# Fitting a minibinder to a protein-tyrosine-phosphatase

A phenylalanine near the C-terminus of the target, a protein-tyrosine-phosphatase from Comamonadaceae, presents its ring to three side chains of an 88-residue helical minibinder. All structures and outcomes here are computed predictions, untested by experiment.

Target sequence: MNFLRPPPATKFLMVCRANICRSPMAQAVAQHLVEQAGLARDIVVDSAGTHVGSAKAKPDARAQTLLSQRGYALGKNRSRQVIAKDFDHYDLVLALDQANLNDLRQLCPAEHTHKLRLLLEYAEGVDLRDVPDPYYGNLQGFEHVLELCEAGARGLVASYQAFKR

Starting binder: MSLQEQIAELKRQIRENKAAMKAQHAKSLRTLAEAEKNPASARGRKTYHKLVVQDFATSMRFKRTLHEMENTLRNLELELAEVERKAA

The two are predicted to dock like this:
Amino acid sequence: MNFLRPPPATKFLMVCRANICRSPMAQAVAQHLVEQAGLARDIVVDSAGTHVGSAKAKPDARAQTLLSQRGYALGKNRSRQVIAKDFDHYDLVLALDQANLNDLRQLCPAEHTHKLRLLLEYAEGVDLRDVPDPYYGNLQGFEHVLELCEAGARGLVASYQAFKR
Amino acid sequence: MSLQEQIAELKRQIRENKAAMKAQHAKSLRTLAEAEKNPASARGRKTYHKLVVQDFATSMRFKRTLHEMENTLRNLELELAEVERKAA
């Protein structure tokens, strides 16, 4: 009798400061690429923030508008705080910038620190390590964030596909 | 070999796999930290990116092996419980 539990999905958590701009955009882009690659049953992408507390904010309207215009779906997520349990639950915890990564290191149990990476470390051909915070900028700042998220997400999906081979 | 002995051996193998995974994570962190010291060139950045991708793949392969062992252990424990229930 073949009583085997199926392998759990691979779980990625995108993390920025407030979970209203960068990490929702990274989540939406990565989810779209996962679906386009036929991996929707194999990969789950979520997002959270390092400084959200109890807030349950909608993603920034500029981020939602740009994502919709580019054909990305975001769903109905609200901002949420990263908690210690997340480091056990997710296979990778992907910081959008160095400050996010530093904050995650303070919270992350030692046994899970190998899960902490900058998103752009997965982006091939991108010299930037940080996805800049677009909140106080203009719409071109959001477009730049989207392009960087696309590069990081392509690298993530490619890394998963290399693992499966 | 008895079911109890098979379960005990598999638990030992699971502990060994977890220890090997932890050792590999520590090695990977050191390798990436060393590679990060020389990211200035395009070749250095490409090498670093390859190591990041390899570290992910290696970590996931350990996790897959552990998952397979844990499935086997669960099935053996269910079998033992059935044998013990029938003997009661």
């Amino acid at each position: 009798m073949n009583f085997l539990r199926p392998p759990p999905a691979t779980k990625f958590l995108m993390v920025c400061r407030a979970n209203i701009c960068r990490s929702p955009m990274a989540q939406a882009v990565a989810q779209h690429l996962v679906e386009q690659a036929g991996l929707a049953r194999d990969i789950v992408v979520d997002s959270a923030g390092t400084h959200v507390g109890s807030a349950k904010a909608k993603p920034d309207a500029r981020a939602q508008t740009l994502l919709s215009q580019r054909g990305y779906a975001l769903g109905k997520n609200r901002s949420r705080q990263v908690i210690a349990k997340d480091f056990d639950h997710y296979d990778l915890v992907l910081a959008l910038d160095q400050a996010n990564l530093n904050d995650l290191r303070q919270l992350c149990p030692a046994e899970h620190t190998h899960k902490l990476r900058l998103l752009l470390e997965y982006a091939e051909g991108v010299d930037l390590r940080d996805v800049p915070d677009p909140y106080y900028g203009n719409l071109q700042g959001f477009e730049h964030v989207l392009e960087l998220c696309e590069a990081g997400a392509r690298g993530l999906v490619a890394s998963y596909q290399a693992f499966k081979r | 070999m008895s079911l109890q002995e098979q379960i005990a051996e598999l638990k030992r193998q699971i502990r060994e796999n977890k220890a090997a995974m932890k050792a590999q994570h520590a090695k990977s962190l050191r390798t990436l930290a060393e590679a990060e010291k020389n990211p200035a060139s395009a070749r250095g950045r490409k090498t670093y990116h390859k190591l990041v991708v390899q570290d992910f793949a290696t970590s996931m392969r350990f996790k897959r092996t552990l998952h397979e062992m844990e499935n086997t252990l669960r099935n053996l424990e269910l079998e033992l419980a059935e044998v013990e229930r029938k003997a009661a």

That ring is target F163, and it faces the binder's second helix. Every edit is in the binder, and each mutant is compared with the parent, the best design so far. Only an improvement replaces the parent.

## Mutant 1

With L32K+F56P+R61M, is predicted binding tightened or loosened?

Greatly loosened, with no reliable pose. In the parent, L32 grazes target R117, R61 meets target F163, and F56 nestles among target F12, L92, S159 and Y160. Proline probably both empties that hydrophobic pocket and distorts the second helix.

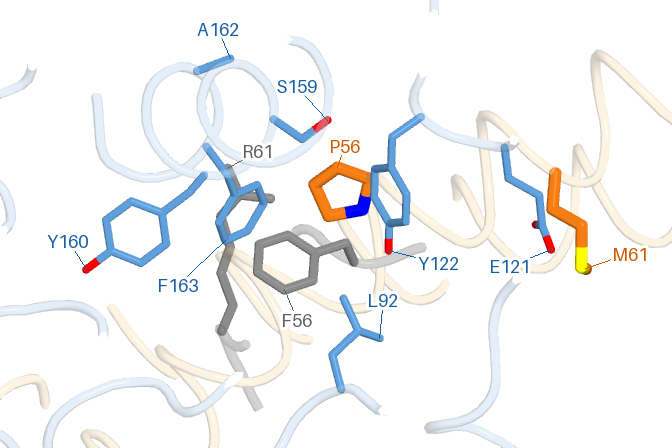
F56P+R61M near target L92, Y160 and F163, with old side chains gray, new ones orange and target residues blue. Only one of the repeated predictions is pictured each time, with dashes for its possible hydrogen bonds; a bond that most other predictions lack is treated as absent in the text.

## Mutant 2

Would F56Y+N75W likely compromise the binder's hold?

Yes, severely; no dependable complex is predicted. Tyrosine may force a hydroxyl into the greasy pocket, while tryptophan may forfeit N75's hydrogen bond to the backbone of target F3.

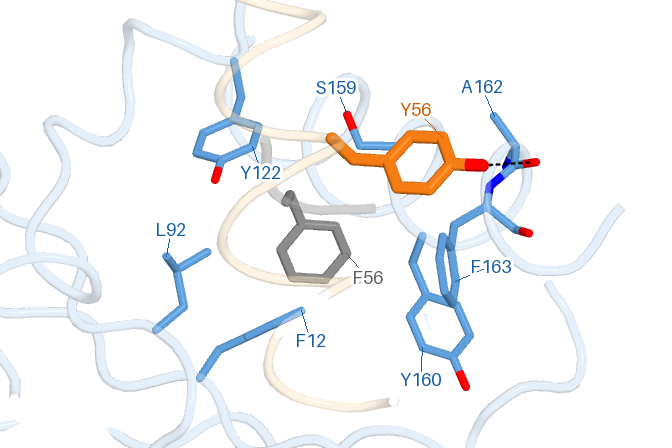
F56Y near target F12, L92 and Y160.

## Mutant 3

Is modelled binding lower or higher after F56P+M60F?

Far lower, and the binder's placement is uncertain. Proline again replaces the pocket ring, and a rigid phenylalanine may fit poorly where flexible M60 lies against target T10, D91 and F163.

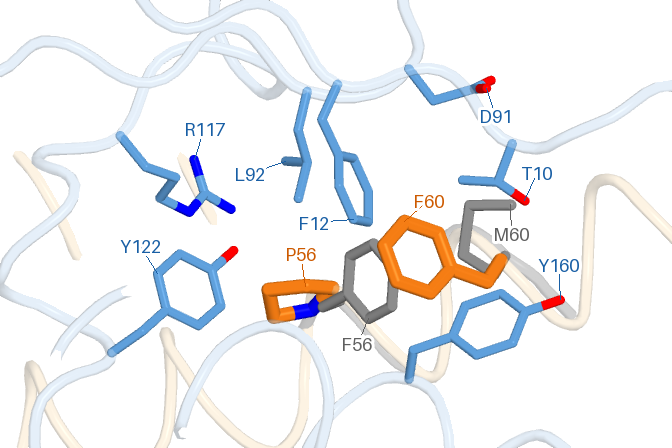
F56P+M60F near target T10, F12 and D91.

## Mutant 4

Say we put F56L+M60I+R61E into the binder. Predicted gain, loss or no real change?

A large loss, leaving no credible pose. The pocket ring and two contacts with target F163 change together, so no single edit can be blamed.

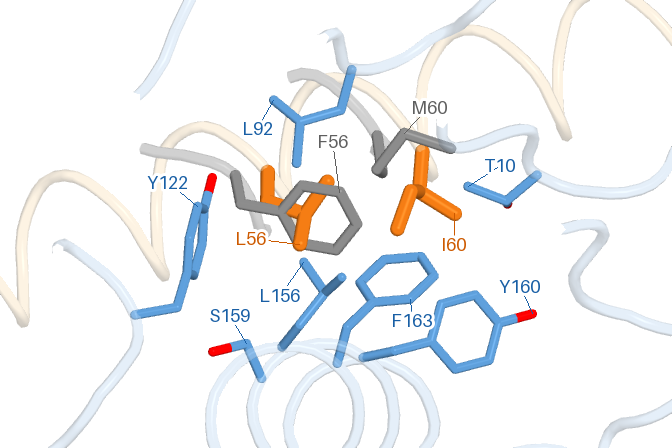
F56L+M60I near target T10, L92 and F163.

## Mutant 5

Suppose the budget covers only mutants predicted to bind better. Does F56L+R74Q qualify?

It doesn't; predicted binding falls. L56 touches target L92, Y122 and S159 but misses F12 and Y160. Q74 replaces a like-charge contact with target R5 by a hydrogen bond, apparently too little to offset the lost aromatic packing.

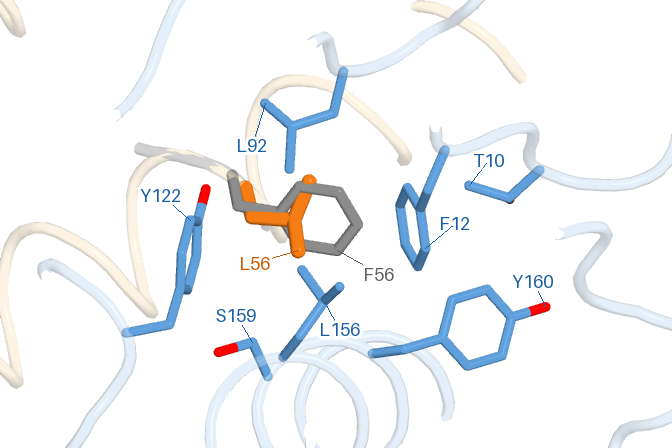
F56L near target F12, Y122 and Y160.

## Mutant 6

Does H49I+F56M+N75E tighten or loosen modelled binding?

It loosens it, by the look of it. The binder shifts pose: position 49 leaves target Y122 and E124 for P8, T10 and D91, and E75 loses the bond to target F3. M56 still reaches the pocket, so the lost backbone hydrogen bonds may matter.

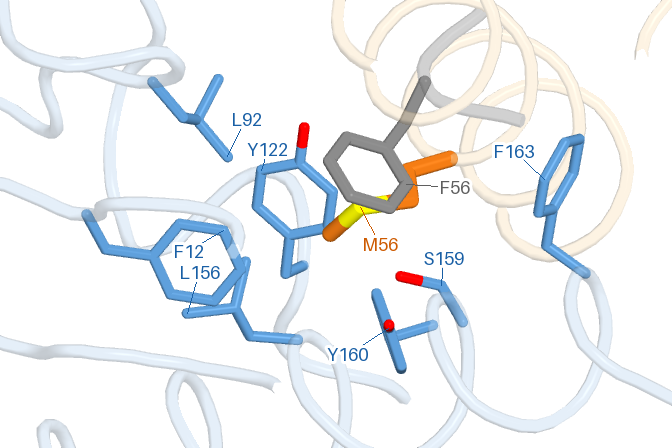
F56M near target F12, L156 and Y160.

## Mutant 7

Is H25S+N71Y expected to compromise the hold?

Yes, it likely weakens. S25 touches target H114 and Y71 touches target R5, but neither keeps its predecessor's hydrogen bond. Binder H67 also loses its bond to the R5 backbone, suggesting a looser grip on the target's N-terminal loop.

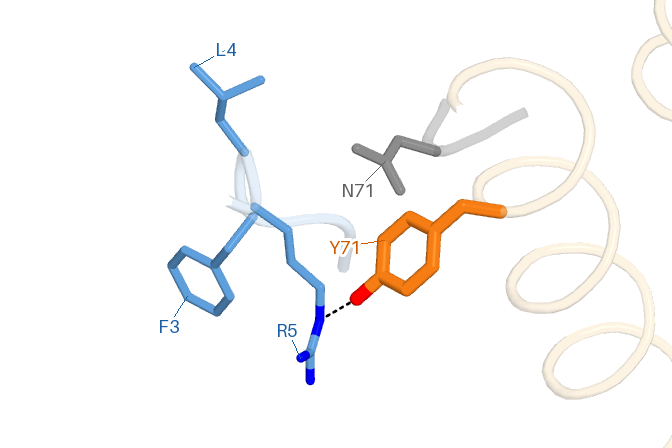
N71Y beside target F3, L4 and R5.

## Mutant 8

After R61E+R74Q, is predicted binding lower or higher?

Much lower. Q74 hydrogen-bonds to target R5, but E61 scarcely reaches target F163, and binder V53 leaves target S159. R74Q also appears in the milder mutant 5, so suspicion falls on R61E, though the contacts hardly explain so large a drop.

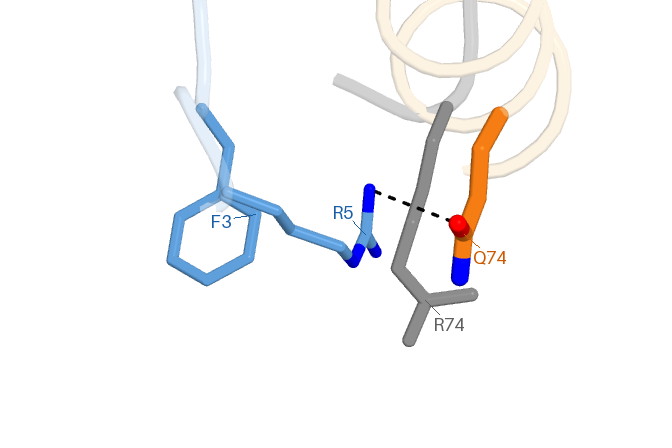
R74Q beside target F3 and R5.

## Mutant 9

Say we introduce H25L+V52D. Gain, loss or no real change in computed binding?

A heavy loss, without a trustworthy pose. Leucine cannot keep H25's hydrogen bond to target H114. V52 rests on target E121 and Y122, where aspartate would probably bury one negative charge beside another.

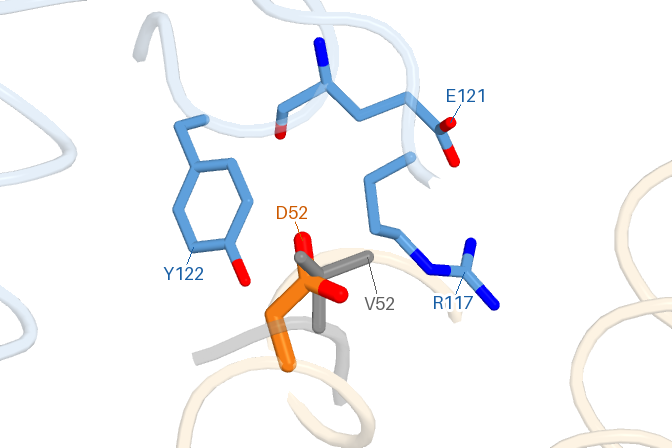
V52D, laid onto the parent's pose, near target R117, E121 and Y122.

## Mutant 10

If only predicted gains earn funding, does E36T+M60G+R74N qualify?

No; predicted binding plunges and no pose is convincing. The edits remove E36's salt bridge to target R129 and shorten the side chain facing target R5. Glycine strips away M60's packing and may destabilize the helix.

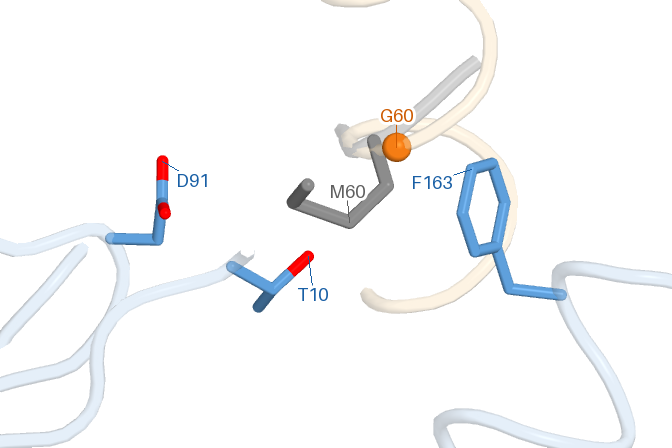
M60G, laid onto the parent's pose, near target T10, D91 and F163.

## Mutant 11

With R45S+Y48L+K63E, is computed binding tightened or loosened?

Sharply loosened, with the docking unresolved. In the parent, R45 and K63 form salt bridges with target D127 and D91, and Y48 hydrogen-bonds to target E121. All three acids lose these partners, and E63 probably repels D91.

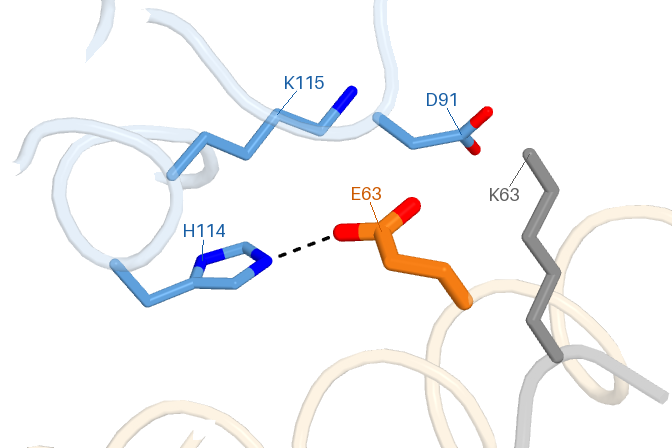
K63E near target D91, H114 and K115.

## Mutant 12

Would Q6R+Y48F likely compromise the hold?

Unlikely; it is predicted to tighten, and this mutant becomes the parent. Binder position 6 makes no steady contact before or after. F48 still lies against target E121, so the tyrosine's hydrogen bond seems dispensable. The contacts do not explain the gain.

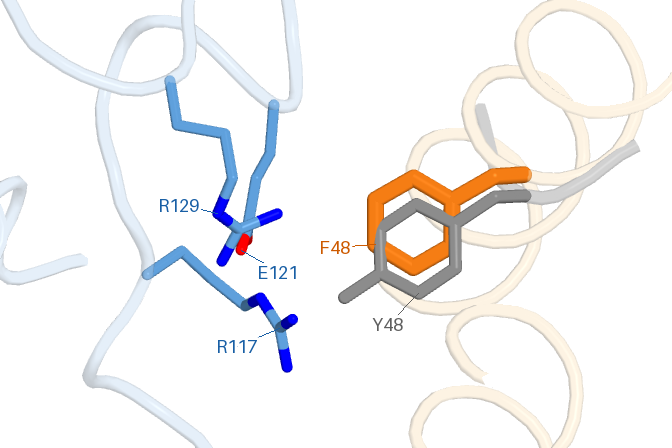
Y48F near target R117, E121 and R129.

## Mutant 13

Is predicted binding lower or higher after H25N+A57E+S59Y?

Higher, and all three edits carry forward. N25 keeps the hydrogen bond to target H114, and E57 keeps the contact with target F163. Whereas S59 only brushes H114, Y59 lies against target D91, H114 and K115 and hydrogen-bonds to D91. That extra reach plausibly helps, though no mutant isolates it.

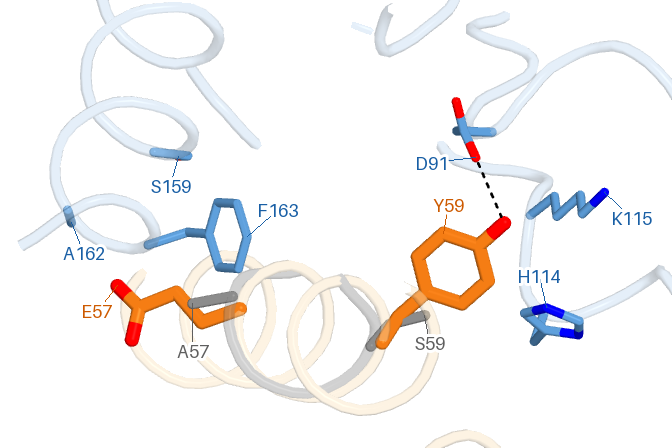
A57E+S59Y near target D91, H114 and F163.

## Mutant 14

Say we build in R45K+N71M+R74E. Expected gain, loss or no real change?

No real change, so the parent stays. E74 gains a salt bridge with target R5, but M71 loses the bond to that residue's backbone and K45 loses the bridge to target D127. The effects may cancel.

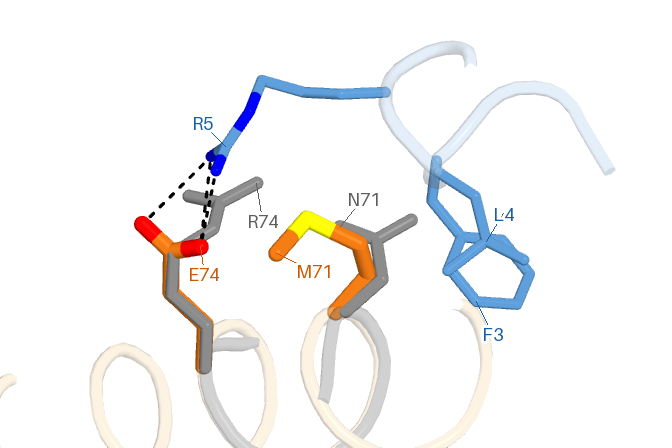
N71M+R74E beside target F3, L4 and R5.

## Mutant 15

On a budget reserved for predicted improvements, does N38H+R61Q+R64Q qualify?

It doesn't; modelled binding is flat. Binder position 38 stays off the target. Q64 keeps R64's contact with target F163 while Q61 merely skims it, suggesting that close packing at 61 is not essential.

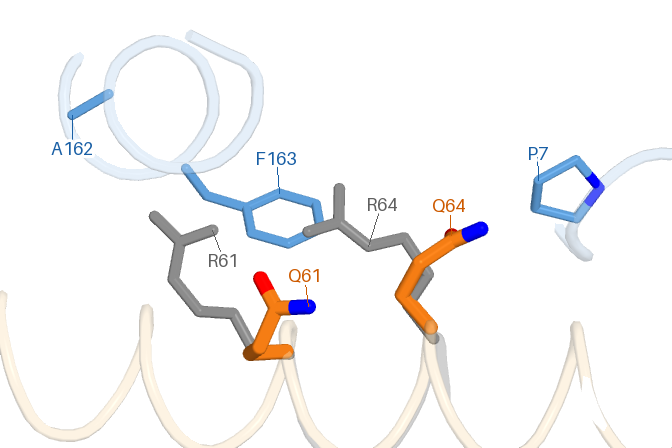
R61Q+R64Q near target P7, A162 and F163.

## Mutant 16

With L32E+N75D, is modelled binding tightened or loosened?

Greatly loosened. D75 trades the backbone bond to target F3 for a salt bridge with R5. E32 bridges to target R105 but sits near target E121, and binder E36 switches from target R129 to R105. The added charge may pull the first helix out of place.

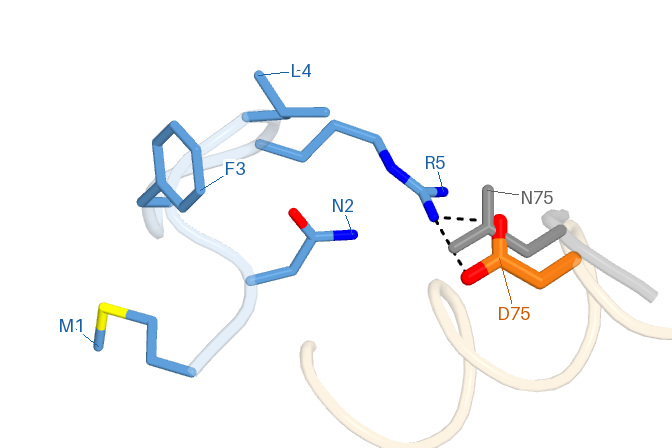
N75D beside target F3 and R5.

## Mutant 17

Is P39I+R64Q+T72K likely to compromise the hold?

No; the predicted hold tightens, making this the parent. In the binder's loop, I39 reaches target R129, which proline does not. Q64 eases away from target F163, and position 72 remains out of contact. R64Q also appears in the neutral mutant 15, so the loop contact is a plausible but unproven cause.

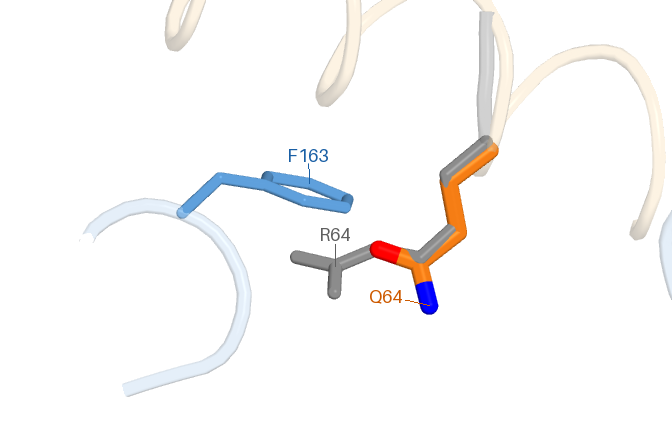
R64Q beside target F163.

## Mutant 18

Is computed binding lower or higher after V52H+M60V+R61L?

Far lower, so the parent stands. H52 meets target R117 instead of E121 and Y122, V60 loses target T10, and L61 loses a faint touch on target F163. Binder I39 also leaves target R129. Histidine may be too bulky for its niche, and valine too short.

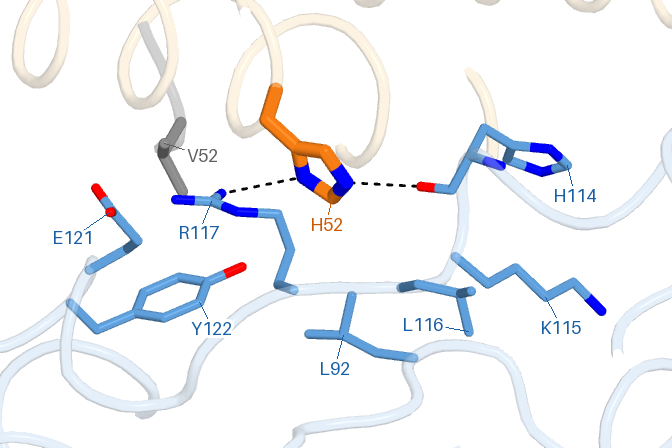
V52H near target R117, E121 and Y122.

## What this target wants

The best design is mutant 17, predicted to bind far better than the start. It carries Q6R+H25N+P39I+Y48F+A57E+S59Y+R64Q+T72K.

Final binder: MSLQERIAELKRQIRENKAAMKAQNAKSLRTLAEAEKNIASARGRKTFHKLVVQDFETYMRFKQTLHEMENKLRNLELELAEVERKAA

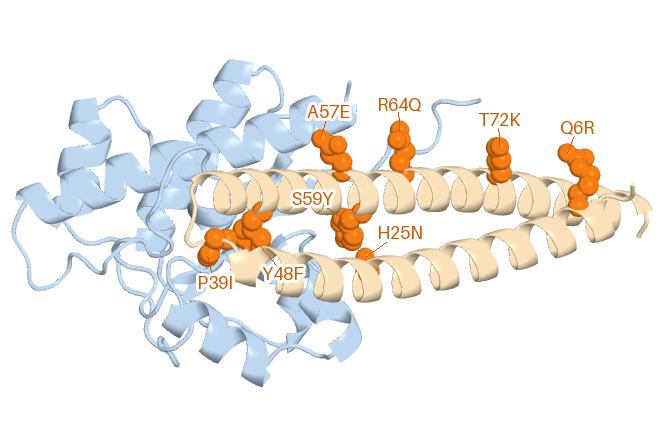
The final complex, with the target pale blue, the binder pale orange and changed side chains as orange spheres.

The predictions favor a hydrophobic core on the binder's second helix: phenylalanine at 56 among target F12, L92 and Y160, compact valine at 52 against target E121 and Y122, and long, flexible methionine at 60 between target T10 and F163. Every mutant altering these positions fares worse, although always alongside other edits.

Around that core, they favor an aromatic ring at binder 48, tyrosine at 59 and lysine at 63 facing target D91, and a hydrogen-bonding side chain at 25 for target H114. At the ends, the favored design sets binder E36 and I39 against target R129, pairs binder R45 with target D127, and bonds binder H67 and N71 to the backbone of target R5.

They disfavor proline or glycine in the core, and acids at binder 32, 52, 61 or 63, all but 61 lying near target acids. New salt bridges alone do not ensure a predicted gain; the improvements all leave the core intact and edit around it.